User: The target is a bacterial NYN domain-containing protein, with this sequence: MKTVWIIDGAYLFNYGKSKPFDYLKLKNEITRLNGGPIRESYYLNSVSDPATDAQNAFHSWIKTAPPHGPKFRVQLYKLKKMHMNCAACGHSSDRWVQKGVDVGIATLIIKLAAQNVYDRLILSAGDGDFEDAISYVKSELHKEVWVSGSAASLSPDLQSYSDNVLWMEDMSPTIDRIS

The starting design is a 64-residue minibinder: MLDYENMTNEEFVAASKKMSADELRELFGAMSDSNFYQLLEYIQDAGPTETYEMVIREEFEYRK

Predicted complex (target, then binder):
Amino acid sequence: MKTVWIIDGAYLFNYGKSKPFDYLKLKNEITRLNGGPIRESYYLNSVSDPATDAQNAFHSWIKTAPPHGPKFRVQLYKLKKMHMNCAACGHSSDRWVQKGVDVGIATLIIKLAAQNVYDRLILSAGDGDFEDAISYVKSELHKEVWVSGSAASLSPDLQSYSDNVLWMEDMSPTIDRIS
Amino acid sequence: MLDYENMTNEEFVAASKKMSADELRELFGAMSDSNFYQLLEYIQDAGPTETYEMVIREEFEYRK
Repeated sequence: MKTVWIIDGAYLFNYGKSKPFDYLKLKNEITRLNGGPIRESYYLNSVSDPATDAQNAFHSWIKTAPPHGPKFRVQLYKLKKMHMNCAACGHSSDRWVQKGVDVGIATLIIKLAAQNVYDRLILSAGDGDFEDAISYVKSELHKEVWVSGSAASLSPDLQSYSDNVLWMEDMSPTIDRIS
Repeated sequence: MLDYENMTNEEFVAASKKMSADELRELFGAMSDSNFYQLLEYIQDAGPTETYEMVIREEFEYRK
């Protein structure tokens, strides 16, 4: 069984705000639940433009091999600075918006399936327009798809398209940063 | 010292923003690599200060 794990970094970040977890412990638990090694683990997220020292340090650590780090392949997308104008008051401001992460995830799902890199996909994401990609790899390429997320946030659509759901809450306390 | 091991990440960020540079140095210096690097993600999301950026850079250099 060849397994690939793809993480929407923003999704797990939001979970971790109130539920501190350790990425290395999480990878160990996902590997145990998979019943065998993960061939490749992908982490996709956004960063500021330019990336901050803290962003660079975290993303460097998450690439690092065990026992020092969890060893992920990292794909980062620069946030887009958008100039916003309030038509009602004439006030203007800048805000940073995420672009490209969902497209990057969907691209990996399809590309790696077509290249026969995996038989099983594990997707850690709560929402997004992945339904067509998941339906395609399941129906046309005969891949198994598991999703992992929180009961509070995992969309019903992702649940319905998955062959198995790995609830983050069921991995506690094993994955908790302090256990 | 701040009891970061018994806090949510949101609580940690709110409390640590009140700390001086010397307090932050003591806090970060006592952390394991795993805790230090993973907490950085939440500090940056909350908008770090010049003090945070200075101390983080010092600590990252020591851990290399």

How does it sit on the target?

Model: All structures and outcomes here are computed predictions, with nothing measured in a lab. The binder leans mainly on its third helix, where Tyr37, Gln38, Glu41 and Tyr42 meet an aromatic target surface that includes Phe13, Tyr23, Phe58 and Trp61. Asn9 and Glu10, in the binder's first helix, hydrogen bond to the target backbone around Lys17. The fourth helix reaches target Asp53 and Ala57. This design is the current lead.

User: What does Tyr42→Val do in the binder?

Model: It is predicted to impair binding severely. Tyr42, in the third helix, rests against target Phe13, Gly16 and Lys17 and hydrogen bonds to the Phe13 backbone. Valine is probably too short to cover that patch, and the design has no reliable placement on the target.

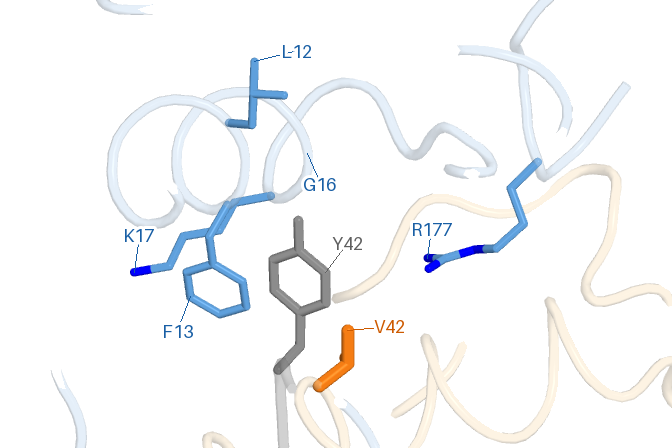
Tyr42→Val, with the old side chain in gray, the new one in orange, and target residues including Phe13, Gly16 and Lys17 in blue. These views use one predicted model apiece and draw its polar contacts as dashes; the text goes by what most predictions agree on, which may be fewer bonds.

User: What about Leu40→Pro?

Model: This design comes out far behind in the prediction. Leu40 touches target Ala54 from within the third helix. Proline lacks the backbone hydrogen bond donor that a helix relies on, so it may distort the main binding element. The resulting complex is too uncertain to interpret.

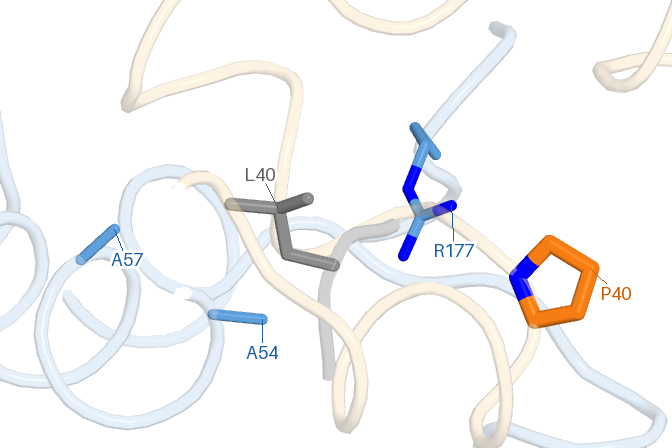
Leu40→Pro, overlaid on the current lead's pose, near target Ala54 and Ala57.

User: And Tyr42→Glu?

Model: The design is predicted to bind much worse, and no dependable arrangement emerges. Glutamate offers a charge where the ring lay against target Phe13, Gly16 and Lys17. As with valine, losing that broad aromatic face is a likely cause.

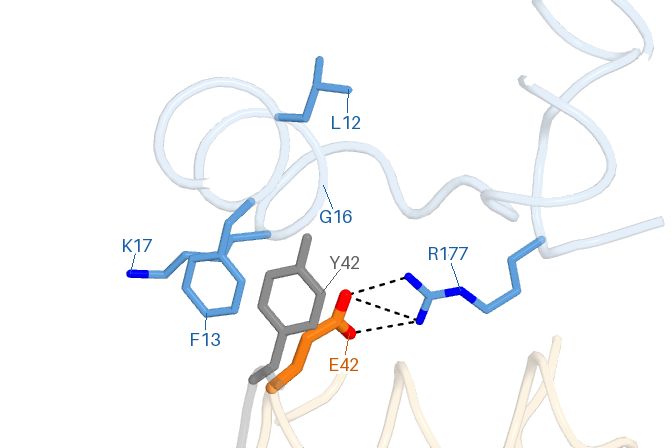
Tyr42→Glu beside target Phe13, Gly16 and Lys17.

User: How does Asn9→Asp fare?

Model: The modelled interface deteriorates sharply. Asn9, in the first helix, hydrogen bonds to target Arg177 and the backbones of Gly16 and Lys17, and touches Pro20. Aspartate has a similar shape, but its side chain cannot donate a hydrogen bond to a backbone carbonyl. That may be why the binder finds no convincing position.

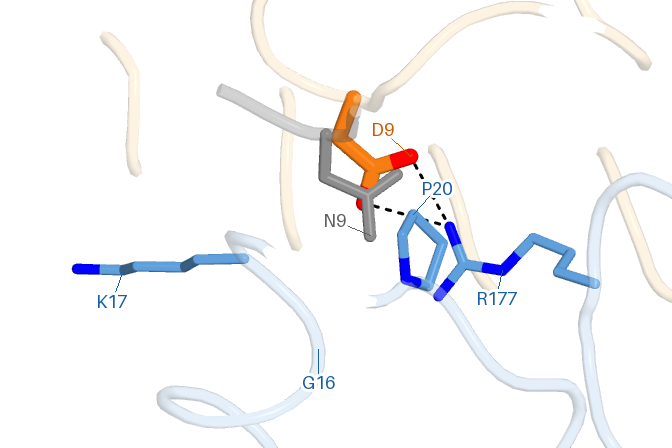
Asn9→Asp among target Gly16, Lys17, Pro20 and Arg177.

User: What happens with Tyr42→Phe?

Model: Predicted binding is about unchanged, so the current lead stays. Phenylalanine gives up the hydrogen bond to the target backbone but still lies against Phe13, Gly16 and Lys17. Taken with valine and glutamate, this suggests that the ring matters far more than the hydroxyl.

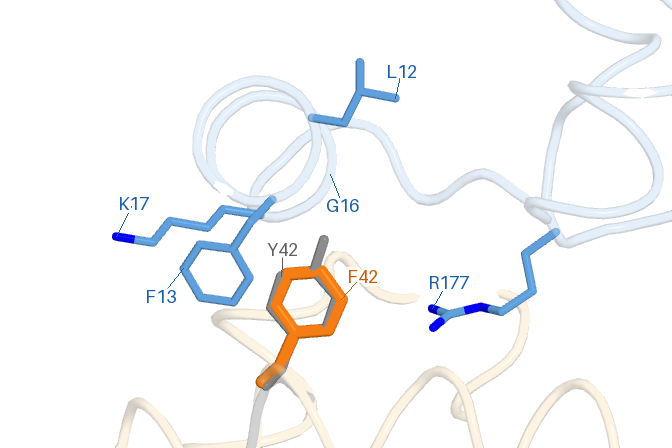
Tyr42→Phe with target Phe13, Gly16 and Lys17.

User: What does Tyr37→Ile do?

Model: It is predicted to impair binding. This third-helix position keeps its contact with target Trp61 but trades Ala57 for Phe58. Among other shifts, binder Glu41 loses its hydrogen bond to target Tyr43. A branched side chain may seat the helix less well than a flat ring does.

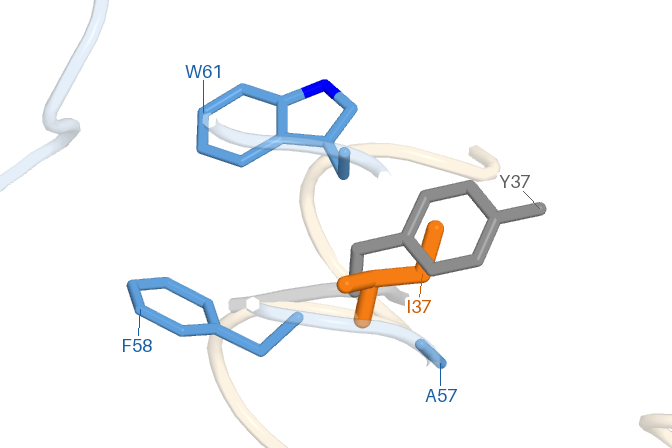
Tyr37→Ile next to target Ala57, Phe58 and Trp61.

User: How about Gln38→Lys?

Model: The design falls far behind in the prediction, with no trustworthy docking. From the third helix, Gln38 nestles against target Trp61 and hydrogen bonds to Asp22 and the Tyr23 backbone. Its amide can both donate and accept hydrogen bonds. The longer lysine can only donate, which probably suits this site poorly despite the nearby negative charge.

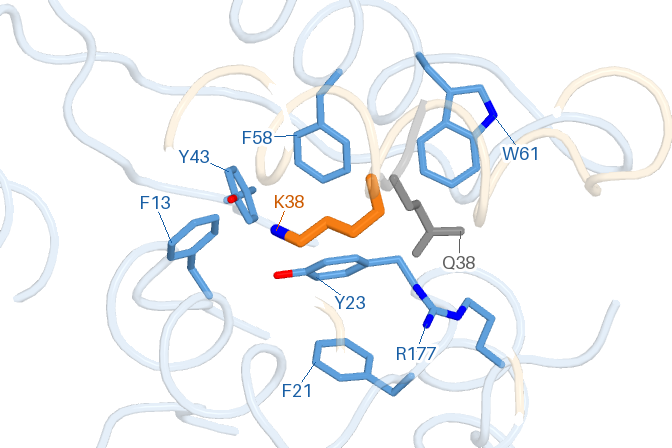
Gln38→Lys near target Tyr23, Phe58 and Trp61.

User: And Gln38→Asp?

Model: This replacement is also predicted to impair binding greatly, leaving the binder's position uncertain. Aspartate is shorter and would bring a negative charge toward target Asp22. With both charges disfavored, the site appears to need glutamine's reach and neutral amide.

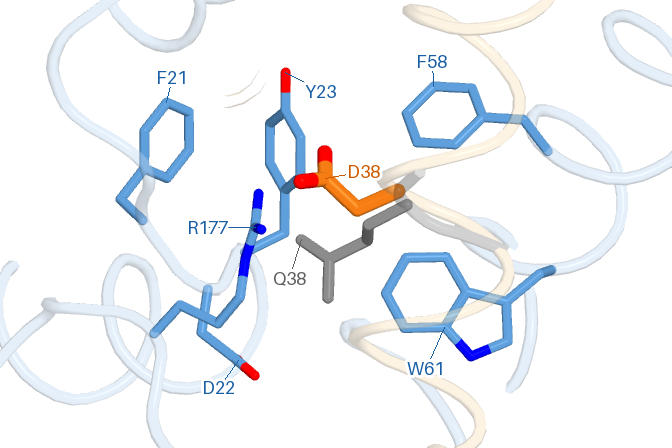
Gln38→Asp near target Asp22, Tyr23 and Trp61.

User: What comes of Arg57→Gln?

Model: It comes out about level in the prediction and is not carried forward. Arg57, in the fourth helix, forms a salt bridge with target Asp53. Glutamine touches and hydrogen bonds to the same residue, so a neutral polar partner seems sufficient.

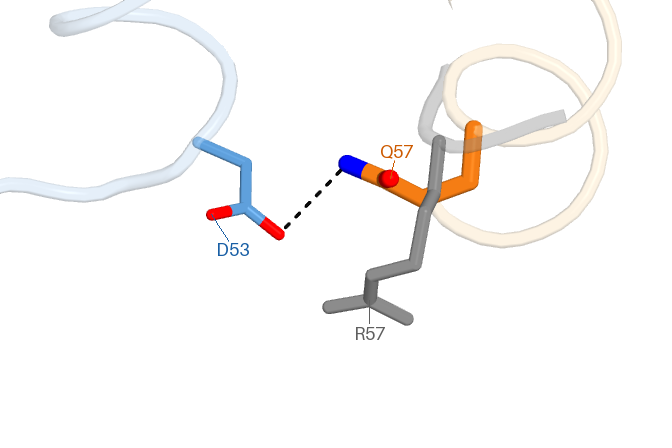
Arg57→Gln opposite target Asp53.

User: What about Asn9→Thr?

Model: The design is predicted to bind worse. Threonine keeps the hydrogen bonds to target Gly16, Lys17 and Arg177 but no longer touches Pro20. Elsewhere, binder Glu41 loses its bond to target Tyr43, although binder Asp45 gains a salt bridge with target Lys17. The hydroxyl can donate a hydrogen bond, which may explain why threonine costs less than aspartate.

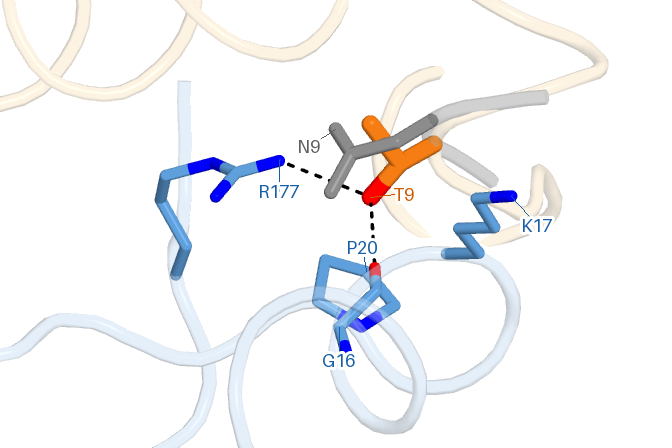
Asn9→Thr with target Gly16, Lys17, Pro20 and Arg177.

User: How does Leu40→Asp compare with the current lead?

Model: The modelled interface deteriorates. Leucine sits against target Ala54, whereas aspartate only grazes it, and a short, charged side chain is probably a poor partner for alanine's methyl group. Other contacts shift too, and the hydrogen bond between binder Glu41 and target Tyr43 disappears.

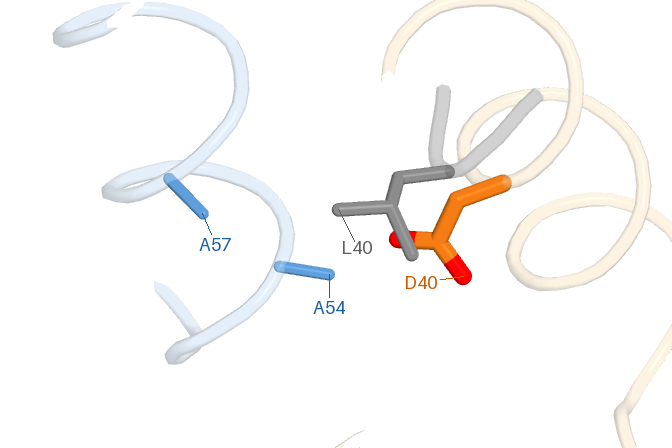
Leu40→Asp beside target Ala54 and Ala57.

User: What does Glu41→Lys do?

Model: It is predicted to impair binding heavily. Glu41, in the third helix, lies against target Phe13 and Phe58 and hydrogen bonds to Tyr43. Lysine reverses the charge and cannot accept a hydrogen bond from that tyrosine. Either could matter, but there is no reliable complex to inspect.

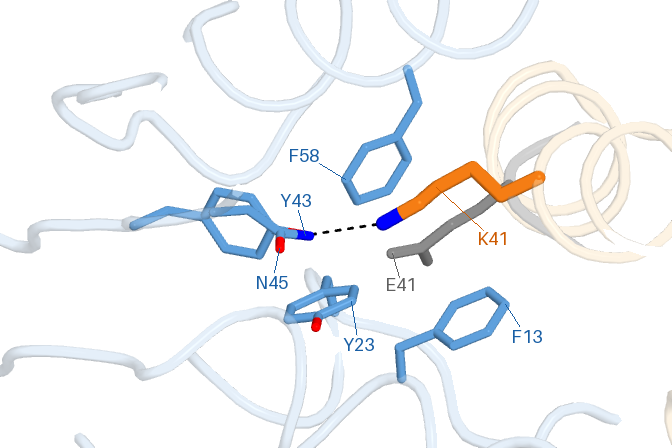
Glu41→Lys among target Phe13, Tyr43 and Phe58.

User: And Asn9→Lys?

Model: This design is predicted to bind far worse and has no well-defined placement. Lysine is probably too long for asparagine's niche against the target backbone, and it brings a positive charge near target Lys17 and Arg177.

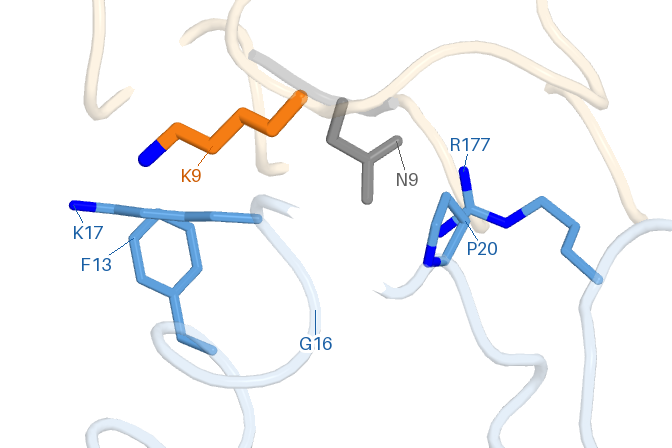
Asn9→Lys, overlaid on the current lead's pose, near target Gly16, Lys17 and Arg177.

User: What happens with Leu39→Asp?

Model: It comes out far behind in the prediction, without a credible bound arrangement. Leu39 only brushes target Arg177, so its contacts do not explain the loss. It may instead help hold the third helix within the binder's own fold, a role that a charged residue would fill poorly.

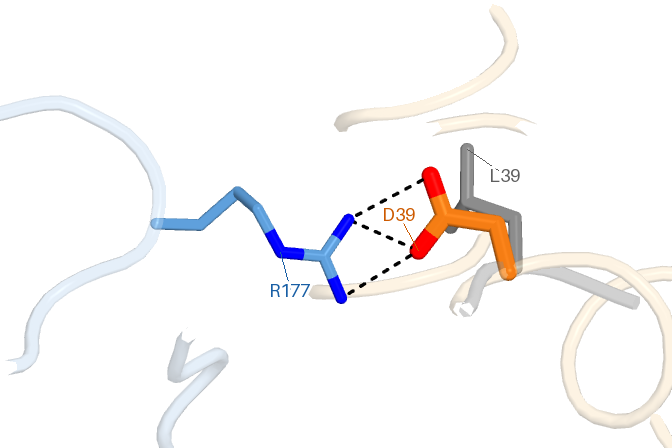
Leu39→Asp near target Arg177.

User: How about Gln44→Ala?

Model: This replacement is predicted to improve binding, and the design becomes the current lead. Gln44, in the third helix, hydrogen bonds to Thr52 in a target loop and touches target Ala54. Alanine keeps only the Ala54 contact, and binder Ile56 now reaches that residue too. A small, helix-favoring side chain may let the surfaces settle together, outweighing the lost hydrogen bond.

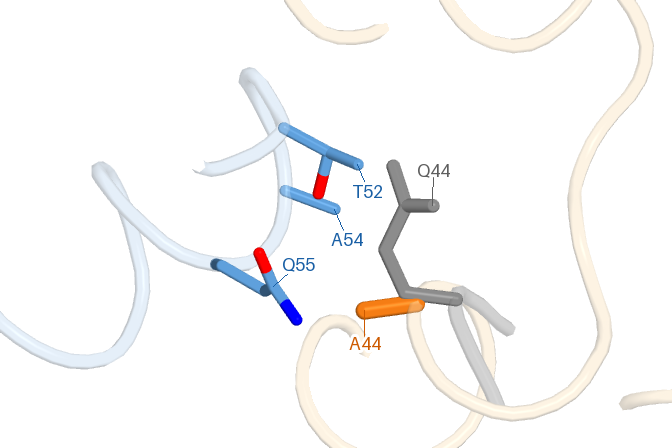
Gln44→Ala beside target Thr52, Ala54 and Gln55.

User: With Ala44 in place, what does Phe60→Ile do?

Model: The design is predicted to bind better and takes over as the current lead, carrying both replacements. In the fourth helix, Phe60 touches target Ala57, while isoleucine meets both Ala57 and Asp53. Binder Glu53 is also no longer close to target Asp53, though binder Ala44 and Ile56 lose touch with target Ala54. A better local fit and less repulsion between like charges could each contribute.

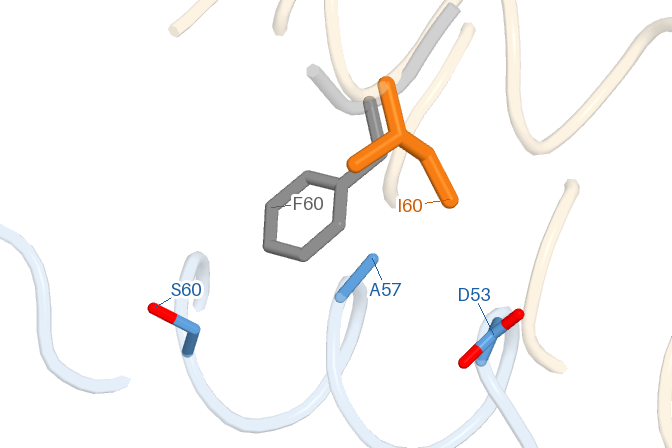
Phe60→Ile next to target Asp53, Ala57 and Ser60.

User: What about Leu40→Ile on that design?

Model: It comes out behind in the prediction, so leucine stays. Isoleucine still touches target Ala54, but binder Gln38 no longer rests against target Tyr23, and binder Glu41 loses its hydrogen bond to target Tyr43. Branching next to the backbone may nudge the third helix out of position.

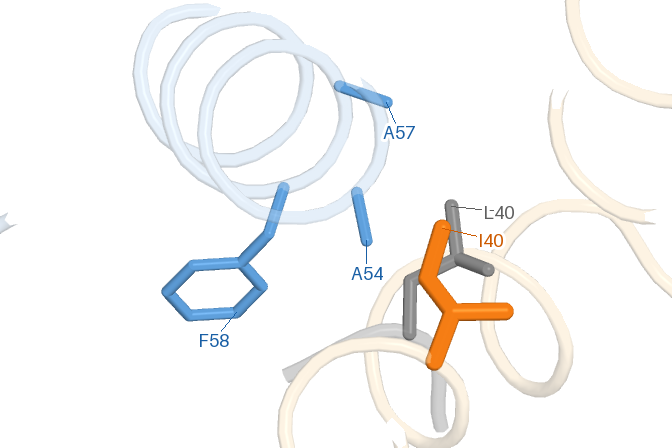
Leu40→Ile with target Ala54, Ala57 and Phe58.

User: And Asp45→Leu?

Model: It is predicted to impair binding relative to the current lead. Both side chains lie against target Phe13 from the third helix, so the contacts leave the difference unexplained. A more hydrophobic residue is not automatically favored beside an aromatic ring.

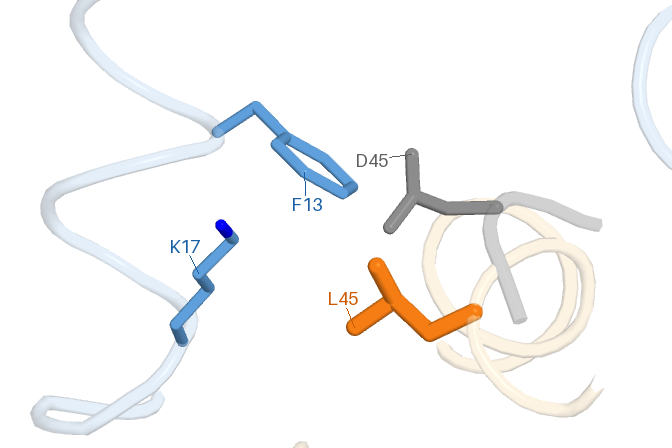
Asp45→Leu beside target Phe13 and Lys17.

User: Which design ranks best overall?

Model: The one with Gln44→Ala and Phe60→Ile, which has a confidently modelled interface and is predicted to bind far better than the start. Its sequence is: MLDYENMTNEEFVAASKKMSADELRELFGAMSDSNFYQLLEYIADAGPTETYEMVIREEIEYRK

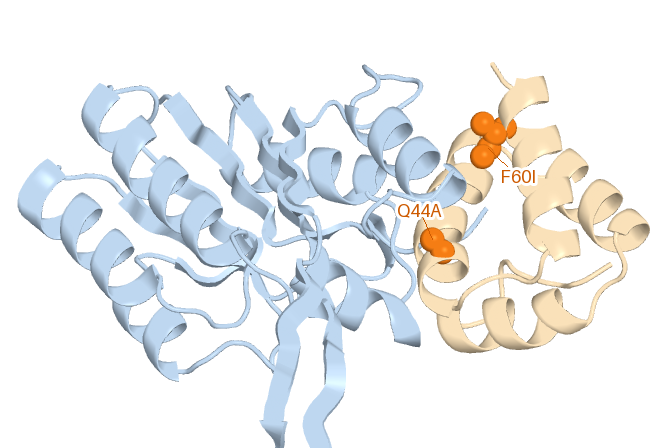
The whole complex, with the target in pale blue, the binder in pale orange, and binder Ala44 and Ile60 as orange spheres.

User: What does this target want from a binder?

Model: The predictions favor an intact third helix that combines rings with well-placed polar groups. Binder position 42 wants an aromatic ring against target Phe13, Gly16 and Lys17, with the hydroxyl optional, and position 37 prefers tyrosine to isoleucine beside target Trp61. The key hydrogen bonds appear to run from Gln38 to target Asp22 and Tyr23, from Glu41 to target Tyr43, and from first-helix Asn9 to target Gly16, Lys17 and Arg177.

Along the target stretch from Thr52 to Ala57, the predictions favor nonpolar binder side chains of the appropriate shape: leucine at 40, alanine at 44 and isoleucine at 60. Either arginine or glutamine serves at binder position 57.

They disfavor a charge of either sign at binder positions 9 and 38, threonine at 9, lysine at 41, and losing the ring at 42. They also argue against aspartate at 39 or 40, proline or even isoleucine at 40, and leucine in place of Asp45.